# Reshaping an antibody Fv against an MmcQ/YjbR family protein

The starting design is an antibody Fv whose VH loops sit on a largely helical patch of the target, an MmcQ/YjbR family DNA-binding protein from Amycolatopsis.

Starting design: VH: QVQLVQSGAEVRKPGASVKVSCKASGDIFKVRTVSWVRQAPGQGLEWMGSIIPYFGITAYAQKFQGRVTITADESTSTAYMELSSLRSEDTAIYYCARSRKRPGEFDSWGKGTLVTVSS VL: DIQMTQSPSTLSASIGDRVTITCRASEGISNNLAWYQQKPGKAPKLLIYKASTLQSGAPSRFSGSGSGTDFTLTISSLQPDDFATYYCQQDYKSPLTFGGGTKLEIK

Target: MLEPAEVRRIAMALPEVTEAGEGTTPCFQVRRRTFAALVADGTRAHLHLKEADVRAAVEEDPAVFSGQIRQRRLLLEVDLATVDPELFRGLTERAWAWRAPRRLADAGGR

Backbone model:
């Protein structure tokens, strides 16, 4: 089980991440691009990943991962009660790397 | 059906490293978790770690953290486990296994690779 | 780490017997438990997953039960092919852990 505070800690540990929030849940951004968000009162997270990555995660464990459409984009929704923390960390880093400027992502080594 | 073909037996001296391979035949290598499980002579099963090949995301048992490296090459459908700083206690059969889902529920196993560590 | 305690460590039984092997987790693992059979010189073979779901190809005389911390593998009528070592394994959280095994021998 991942608590919202641990999700925040994972996201904020990445380079140049800022936390922004409107309404009830925060999102995590790199250079104003969202890569992760807490949703459903902190019981789930959304990760901004390539479509192929979303599909691969759902195929690996459809009880934990699902695809969600938001603003015509496929996002990964994660059940924080059941996700493996190391897998969540790795997917969050992958989401950050995809949304970060190329120069920053290369320097981050991820 | 997936078959897992492991590399042959290895003999090493203490302090050396060993790298064991596990080649999958079949259609779903890239998204299924591959784990490494070892069994010392006359003893039980011990999970060492895993990889999801598509993501390259690994998990390791704390006992092996720092000594084990698990990798995968999607182009050859092969996973690897490298164990460094070998000790005599590392003498074991090393199995690769594929999960029905990540983690656990190992429904396919390689035949095992004997690694012997002796002076 | 979640410790998995199997009992008995060795069990002697006759063909036709009903045998029961138990597995206890050090904390609640819901139904995240698998049972494996291993014969000498062979890799383990999945028998049961999610505590009670029989793996495809496993004989119907095998059944599993339990949830939480206490789990049971039952063989309703022991056959010659069933003499082996049995392991439980939790997949509730990392690291994955196995029980110490139960060796089932001919009486």
């Amino acid at each position: 089980m991942l608590e919202p505070a641990e999700v925040r800690r994972i996201a904020m540990a990445l380079p140049e991440v800022t936390e922004a929030g409107e309404g009830t849940t925060p999102c995590f951004q790199v250079r104003r691009r969202t890569f992760a968000a807490l949703v459903a009162d902190g019981t789930r997270a959304h990760l901004h990943l390539k479509e192929a990555d979303v599909r691969a995660a759902v195929e690996e464990d459809p009880a934990v991962f699902s695809g969600q459409i938001r603003q015509r984009r496929l996002l990964l929704e994660v059940d924080l009660a059941t996700v493996d923390p190391e897998l969540f960390r790795g997917l969050t880093e992958r989401a950050w790397a995809w949304r970060a400027p190329r120069r920053l992502a290369d320097a981050g080594g991820r | 059906q997936v078959q897992l073909v492991q590399s042959g037996a290895e003999v090493r001296k203490p302090g050396a490293s060993v790298k064991v391979s596990c080649k999958a035949s079949g259609d779903i290598f890239k998204v299924r978790t591959v784990s490494w499980v070892r069994q010392a002579p006359g003893q039980g099963l011990e999970w060492m770690g895993s990889i999801i090949p598509y993501f390259g995301i690994t998990a390791y048992a704390q006992k092996f953290q720092g000594r084990v490296t698990i990798t995968a090459d999607e182009s050859t459908s092969t996973a690897y486990m490298e164990l460094s700083s070998l000790r005599s206690e590392d003498t074991a059969i090393y199995y690769c296994a594929r999960s029905r889902k990540r983690p656990g529920e190992f429904d396919s196993w390689g035949k095992g690779t004997l690694v012997t560590v002796s002076s | 780490d979640i410790q998995m305690t199997q009992s008995p460590s060795t069990l002697s039984a006759s063909i036709g017997d009903r045998v029961t092997i138990t597995c206890r987790a050090s904390e609640g693992i819901s139904n995240n438990l698998a049972w494996y059979q291993q014969k000498p010189g062979k890799a383990p073979k999945l028998l049961i997953y999610k505590a009670s779901t029989l793996q495809s190809g496993a004989p119907s005389r095998f059944s599993g039960s339990g949830s939480g911390t206490d789990f049971t593998l039952t063989i309703s009528s022991l056959q010659p092919d069933d003499f082996a070592t049995y392991y439980c394994q939790q997949d509730y959280k990392s690291p994955l852990t196995f029980g110490g095994g139960t060796k089932l021998e001919i009486k």

Binder residues are marked VH or VL and numbered sequentially along each chain. In CDR-H1, VH Val31, Arg32 and Thr33 meet the target around its acidic Glu59 and Glu60. In CDR-H2, VH Tyr54 reaches target Asp53, while VH Ile52, Phe55 and Ile57 cover a mostly nonpolar surface including target Ala56, Ala57, Leu87 and Leu91.

All structures and binding changes here are computed predictions, not experimental observations. The starting design is the first running best.

## 1. VH Tyr54→Phe

Q: VH Tyr54 hydrogen-bonds to target Asp53 and lies against Asp53 and Ala56. If Tyr54→Phe were the only difference from the running best, would predicted binding remain the same?

A: No, it would fall sharply, and no reliable pose emerges. Phenylalanine keeps the ring but lacks the hydroxyl, so the bond to Asp53 probably matters.

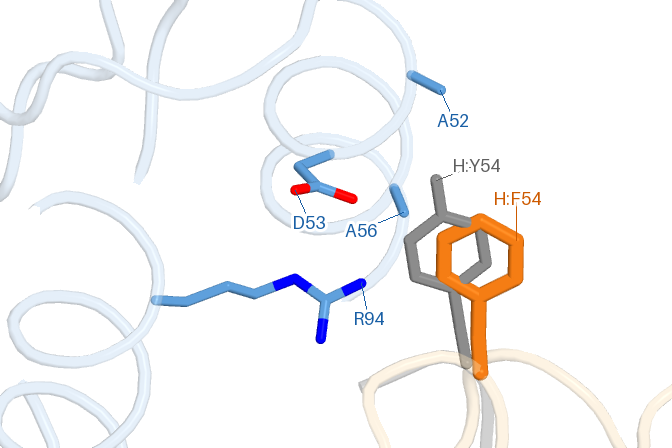
VH Tyr54→Phe, with the old side chain gray, the new one orange, and target Ala52, Asp53, Ala56 and Arg94 blue. In every panel, a dashed line is a polar contact in that particular model; a bond that most other predictions lack is treated as absent in the text.

## 2. VH Lys101→Leu

Q: VH Lys101, in CDR-H3, grazes target Glu60 and Asp61. Suppose Lys101→Leu were present. Would the Fv become a poorer binder?

A: Yes, a far poorer one by prediction, with no settled placement. Even with little direct contact, a positive charge may help beside these acids, and leucine has none.

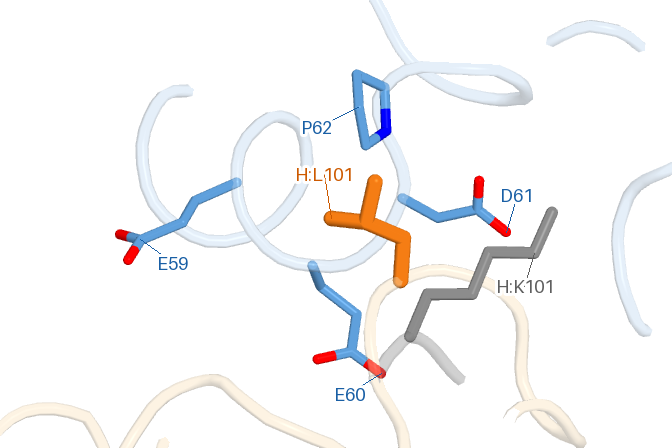
VH Lys101→Leu near target Glu59, Glu60, Asp61 and Pro62.

## 3. VH Arg32→Asn

Q: VH Arg32 hydrogen-bonds to the backbone of target Glu59. In your view, is the Arg32→Asn variant a gain or a loss for binding?

A: A large predicted loss, leaving the pose uncertain. Short, neutral asparagine probably supplies neither arginine's reach nor its attraction to this acidic stretch.

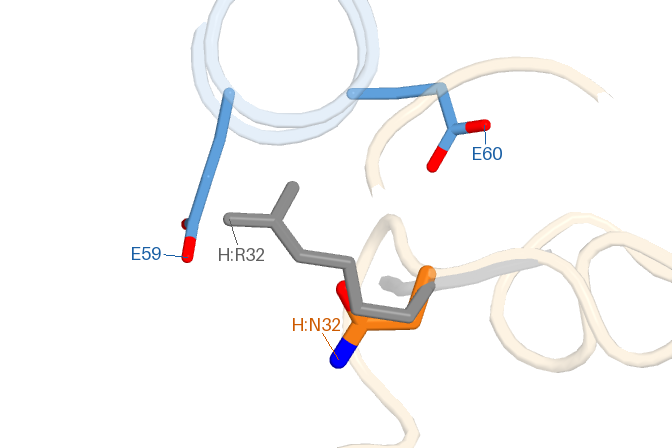
VH Arg32→Asn, laid onto the earlier pose, with target Glu59 and Glu60.

## 4. VH Phe55→Arg

Q: VH Phe55 nestles among target Asp53, Ala56, Ala57, Leu91 and Arg94, and its backbone hydrogen-bonds to Arg94. How would you label Phe55→Arg: gain, loss or neutral?

A: Loss, and a large one in modelled binding. The Fv has no dependable placement. The likely cost is putting a positive charge on a mostly nonpolar patch beside target Arg94.

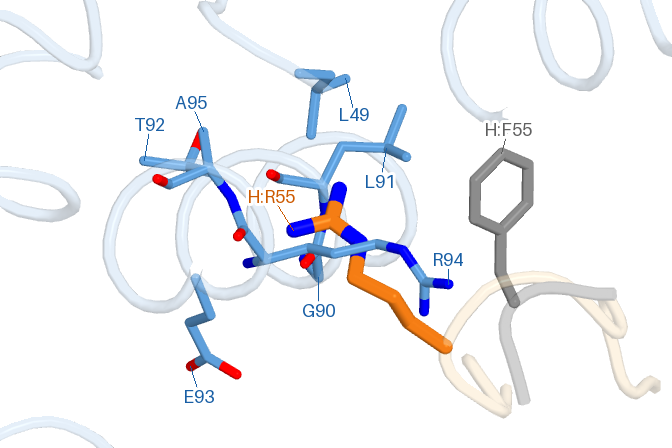
VH Phe55→Arg, laid onto the earlier pose, near target Gly90, Leu91 and Arg94.

## 5. VH Ile28→Phe + Val31→Pro + Ile52→Val

Q: VH Ile28 makes no lasting contact, VH Val31 rests on target Ala56 and Glu59, and VH Ile52 on target Leu87. If Ile28→Phe + Val31→Pro + Ile52→Val were the only differences, would predicted binding stay the same?

A: No, it would increase, and this variant becomes the running best. VH Phe28 still has no lasting contact, VH Pro31 brushes target Glu59 and Glu60, and VH Val52 sits against Glu60. Proline may stiffen CDR-H1 while the smaller valine adjusts the fit, but no single change can take the credit.

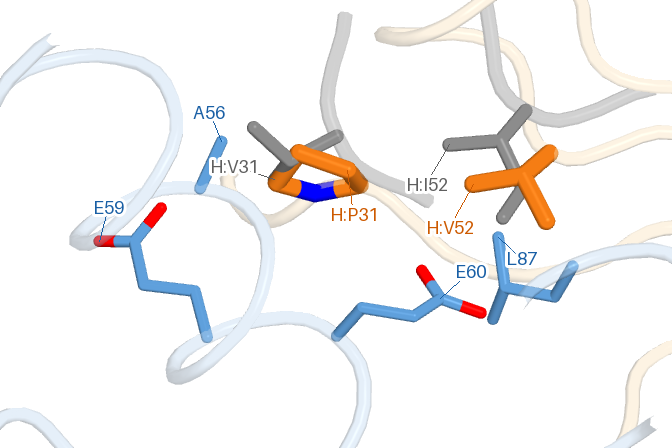
VH Ile52→Val + Val31→Pro with target Ala56, Glu59, Glu60 and Leu87.

## 6. VH Phe55→Leu

Q: VH Phe55 still contacts target Asp53, Ala56, Ala57, Leu91 and Arg94. Suppose Phe55→Leu were present. Would this make a poorer binder?

A: Yes, a much poorer one is predicted, without a convincing pose. Since both nonpolar leucine and charged arginine fare badly, the broad, flat ring seems to be what suits this patch.

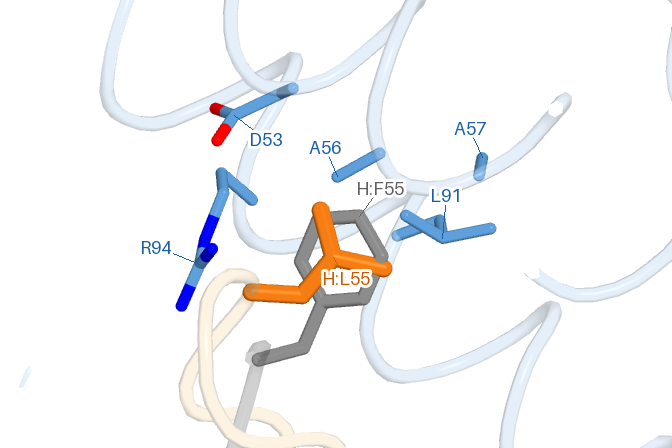
VH Phe55→Leu with target Asp53, Ala56, Ala57, Leu91 and Arg94.

## 7. VH Pro31→Val + VH Arg102→Ile + VL Asn32→Arg

Q: VH Pro31 brushes target Glu59 and Glu60, VH Arg102 in CDR-H3 grazes target Asp61 and Thr82, and VL Asn32 in CDR-L1 has no regular partner. Would you call replacing them with valine, isoleucine and arginine, respectively, a gain or a loss?

A: A heavy loss of computed binding. No trustworthy pose is available to explain it, and the effects of the changes cannot be separated.

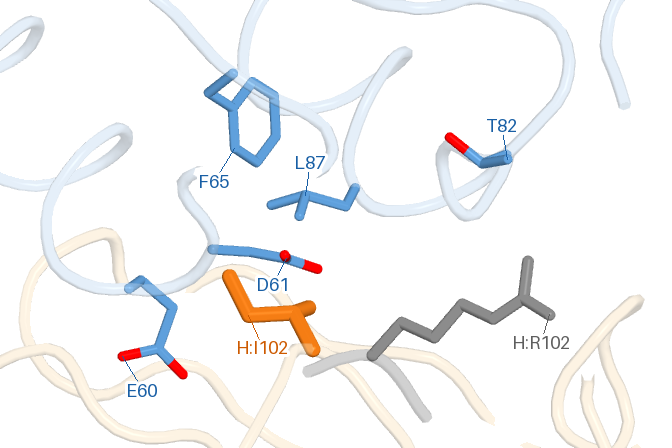
VH Arg102→Ile with target Glu60, Asp61, Phe65, Thr82 and Leu87.

## 8. VH Arg102→Pro

Q: VH Arg102 has only glancing contact with target Asp61 and Thr82. Is Arg102→Pro a gain, a loss or neutral?

A: A predicted gain, carried into the running best. VH Pro102 lies against target Glu60 and Asp61, and neighbouring VH Lys101 now presses against Asp61 and forms a salt bridge with it. Proline plausibly holds CDR-H3 in a shape that aims the lysine at the acid.

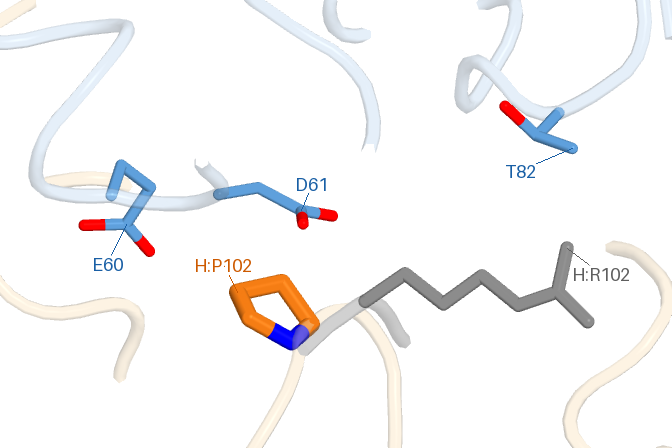
VH Arg102→Pro with target Glu60, Asp61 and Thr82.

## 9. VH Thr33→Ile

Q: VH Thr33 hydrogen-bonds to target Glu60 through both backbone and side chain. With Thr33→Ile as the only difference, would predicted binding hold steady?

A: No, it would drop steeply. VH Ile33 only skims Glu60, and VH Val52 loses its contact there, although the VH Phe55 backbone gains a hydrogen bond to target Arg94. Replacing a hydroxyl with nonpolar bulk probably leaves the Glu60 carboxylate poorly satisfied.

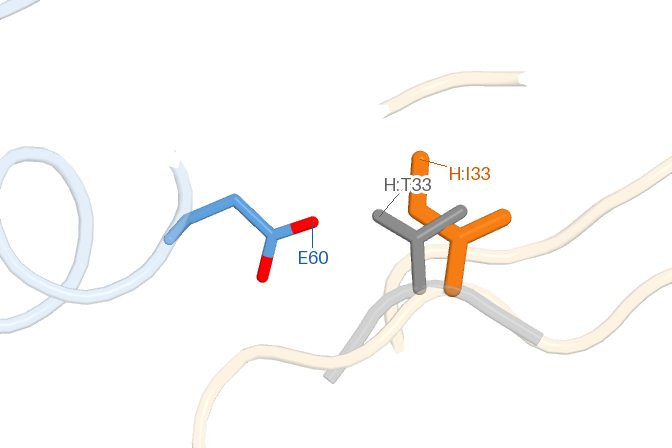
VH Thr33→Ile with target Glu60.

## 10. VH Ala59→Tyr + Lys101→Glu + Pro102→Lys

Q: VH Ala59 in CDR-H2 touches target Glu86, VH Lys101 pairs with target Asp61, and VH Pro102 rests on Glu60 and Asp61. Suppose Ala59→Tyr + Lys101→Glu + Pro102→Lys were present. Would the Fv bind more poorly?

A: Yes, far more poorly by prediction, with its placement unresolved. Repulsion between VH Glu101 and target Asp61 is plausible, but the bulky tyrosine or the missing proline could also contribute.

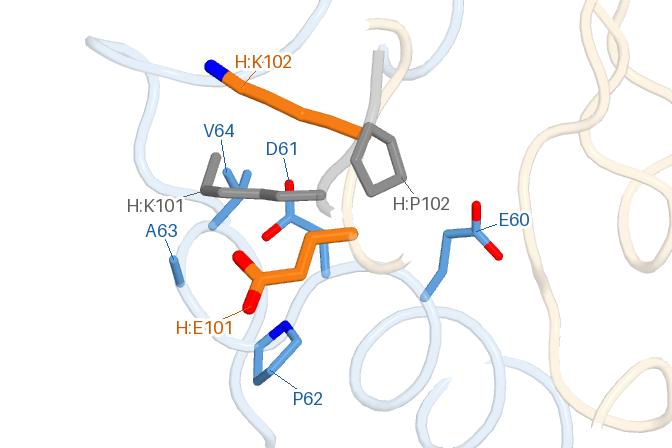
VH Lys101→Glu + Pro102→Lys, laid onto the earlier pose, with target Glu60 through Val64.

## 11. VH Pro31→Lys

Q: VH Pro31 now lightly touches target Ala56 and Glu60. Do you judge Pro31→Lys a gain or a loss?

A: A loss in modelled binding. VH Lys31 forms a salt bridge with target Glu59, but VH Val52 loses its packing against target Glu60, as does VH Pro102 against Asp61. The new charge pair apparently fails to repay the looser fit elsewhere.

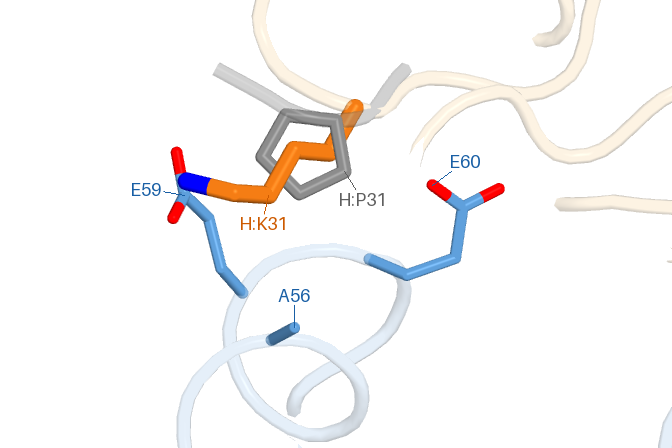
VH Pro31→Lys with target Ala56, Glu59 and Glu60.

## 12. VH Pro31→Lys + Tyr54→Asp + Pro102→Lys

Q: VH Pro31 skims target Ala56 and Glu60, VH Tyr54 bonds to target Asp53 and covers Ala56, and VH Pro102 meets Glu60 and Asp61. Which label fits Pro31→Lys + Tyr54→Asp + Pro102→Lys: gain, loss or neutral?

A: Loss, predicted to be large, with no credible pose. VH Asp54 would face the like charge of target Asp53, though Pro31→Lys is already unfavourable alone and the blame may be shared.

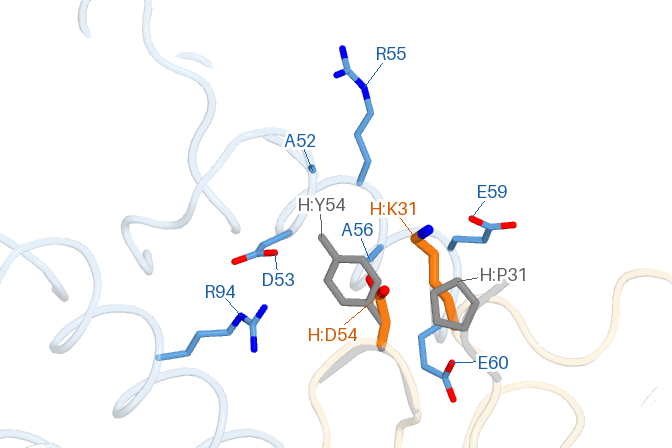
VH Pro31→Lys + Tyr54→Asp, laid onto the earlier pose, near target Asp53, Ala56, Glu59 and Glu60.

## 13. VL Gln55→Glu

Q: VL Gln55, in CDR-L2, has no persistent contact with the target. If Gln55→Glu were the only difference, would predicted binding remain the same?

A: No, it would rise greatly, making this the running best. VL Glu55 has no persistent contact either, but VL Ser94 in CDR-L3 gains backbone and side-chain hydrogen bonds to target Asp84. The Fv may settle slightly differently, though the contacts do not show how the change brings that about.

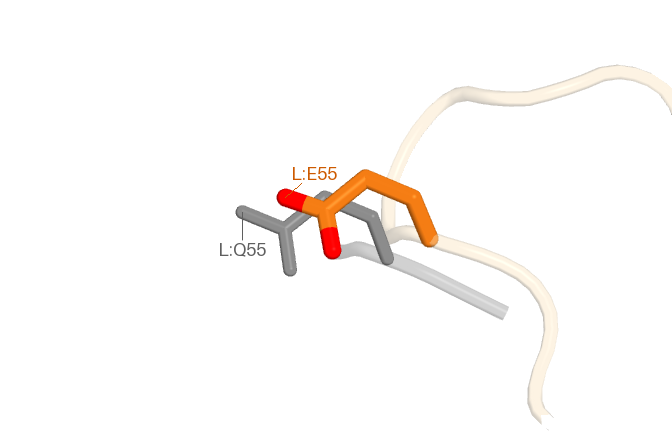
VL Gln55→Glu, with no target residue close enough to draw.

## 14. VH Pro103→Arg

Q: VH Pro103, in CDR-H3, just reaches target Asp84. Suppose Pro103→Arg were present. Would the binder be poorer?

A: Yes, it is predicted to be much poorer. VH Arg103 hydrogen-bonds to the backbone of target Thr82 and lies against Asp84. However, VH Lys101 loses its salt bridge to target Asp61, and VL Ser94 its backbone bond to Asp84. Accommodating arginine seems to cost more than its contacts return.

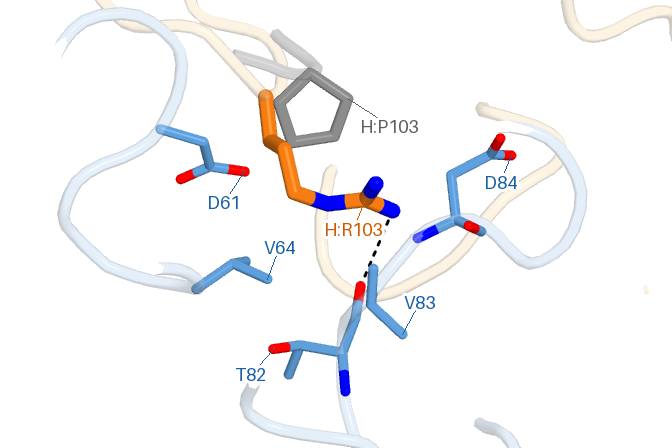
VH Pro103→Arg, with the old binder laid onto the new pose, near target Asp61, Thr82 and Asp84.

## 15. VL Asn32→Glu

Q: VL Asn32 has no regular partner on the target. In your view, is Asn32→Glu a gain or a loss?

A: A predicted loss. VL Glu32 finds no partner either, so the contacts leave this result unexplained.

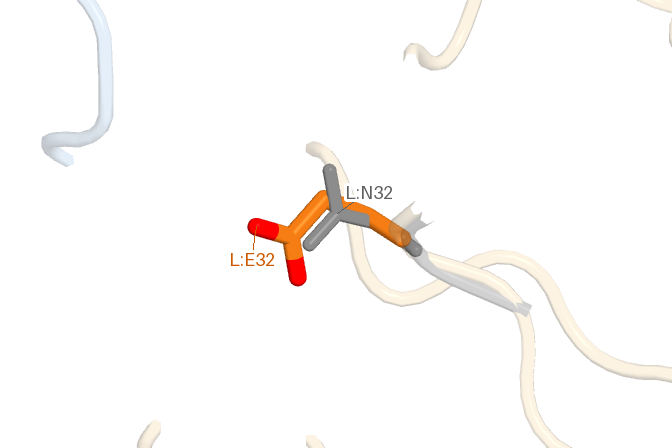
VL Asn32→Glu, with no target residue near enough to show.

## 16. VH Arg32→Asp

Q: VH Arg32 now hydrogen-bonds through its own backbone to target Glu60. Should Arg32→Asp be labelled gain, loss or neutral?

A: Loss, a severe one in computed binding, with no clear pose. Aspartate could in principle keep a backbone bond, so this result and the asparagine variant both suggest that the long, positive side chain matters near target Glu59 and Glu60.

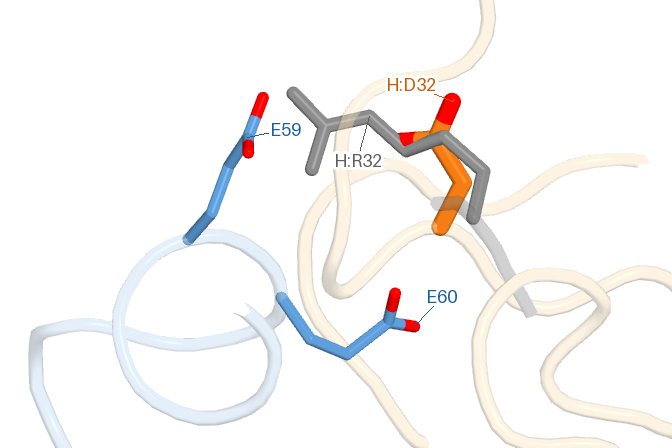
VH Arg32→Asp, laid onto the earlier pose, with target Glu59 and Glu60.

## 17. VL Thr53→Ile

Q: VL Thr53, in CDR-L2, makes no sustained target contact. If Thr53→Ile were the only difference, would predicted binding remain the same?

A: Yes, about the same, and the change is not carried forward. VL Ile53 also stays out of the interface, which probably explains why losing the hydroxyl matters little.

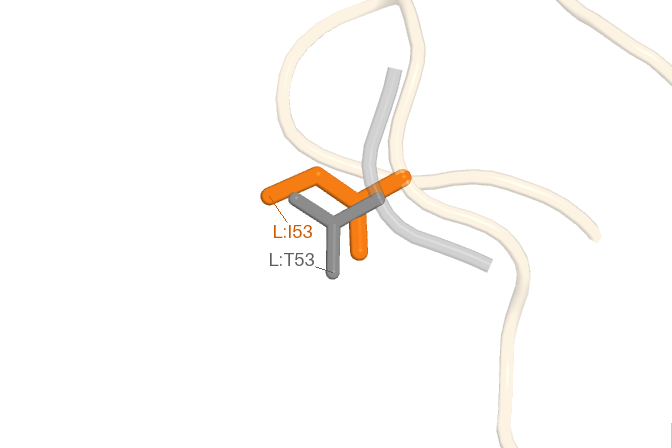
VL Thr53→Ile, with no target residue within drawing range.

## 18. VH Phe29→Tyr + VH Pro103→Arg + VL Asn32→Glu

Q: VH Phe29 in CDR-H1 and VL Asn32 lack stable contacts, while VH Pro103 grazes target Asp84. Suppose VH Phe29→Tyr + VH Pro103→Arg + VL Asn32→Glu were present. Would the Fv be a poorer binder?

A: Yes, a poorer one is predicted. VH Tyr29 and VL Glu32 find no stable partners. VH Arg103 again bonds to the target Thr82 backbone and meets Asp84, and VH Pro102 gains contact with target Leu87. The VH Lys101 salt bridge and the VL Ser94 backbone bond disappear again, which likely contributes to the loss.

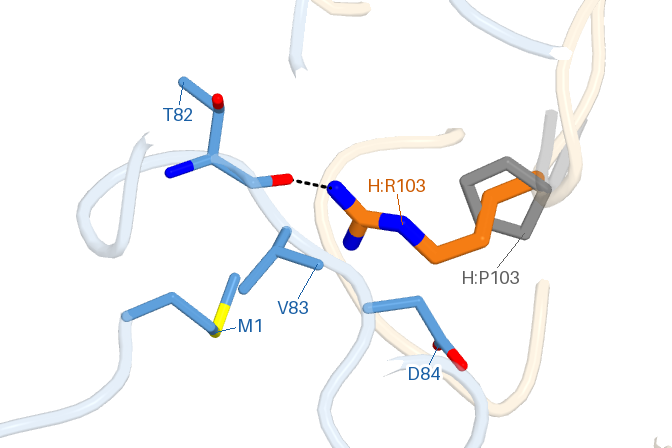
VH Pro103→Arg with target Met1, Thr82, Val83 and Asp84.

## The resulting design and what the target wants

The overall best is variant 13, which carries VH Ile28→Phe + Val31→Pro + Ile52→Val + Arg102→Pro and VL Gln55→Glu. It is predicted to bind far better than the starting design, with a confidently modelled interface.

Final design: VH: QVQLVQSGAEVRKPGASVKVSCKASGDFFKPRTVSWVRQAPGQGLEWMGSIVPYFGITAYAQKFQGRVTITADESTSTAYMELSSLRSEDTAIYYCARSRKPPGEFDSWGKGTLVTVSS VL: DIQMTQSPSTLSASIGDRVTITCRASEGISNNLAWYQQKPGKAPKLLIYKASTLESGAPSRFSGSGSGTDFTLTISSLQPDDFATYYCQQDYKSPLTFGGGTKLEIK

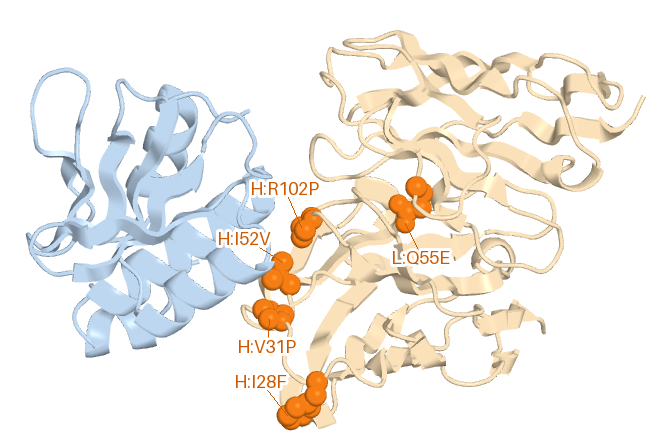
The final complex, with the target pale blue, the binder pale orange and side chains that differ from the start as orange spheres.

On the target's helices, the predictions favor aromatic residues in CDR-H2: VH Phe55 against Ala56, Ala57 and Leu91, and VH Tyr54 offering its hydroxyl to Asp53. Nonpolar VH Ile57 covers target Leu87, Gly90 and Leu91, though no variant tests it.

Around target Glu59, Glu60 and Asp61, they favor positive side chains at VH Arg32 and Lys101, a small hydrogen-bonding one at VH Thr33, and compact prolines at VH positions 31, 102 and 103. They also favor VL Glu55, apparently indirectly, with VL Ser94 bonding to target Asp84. VL Tyr92 and Lys93 complete the interface against target Met1.

The changes to avoid are those that remove the VH Phe55 ring, the VH Tyr54 or Thr33 hydroxyl, or the positive charges facing the acidic stretch. Adding long, positive side chains at VH positions 31 and 103 also lowers predicted binding: a new contact is worth little here if established ones are lost with it.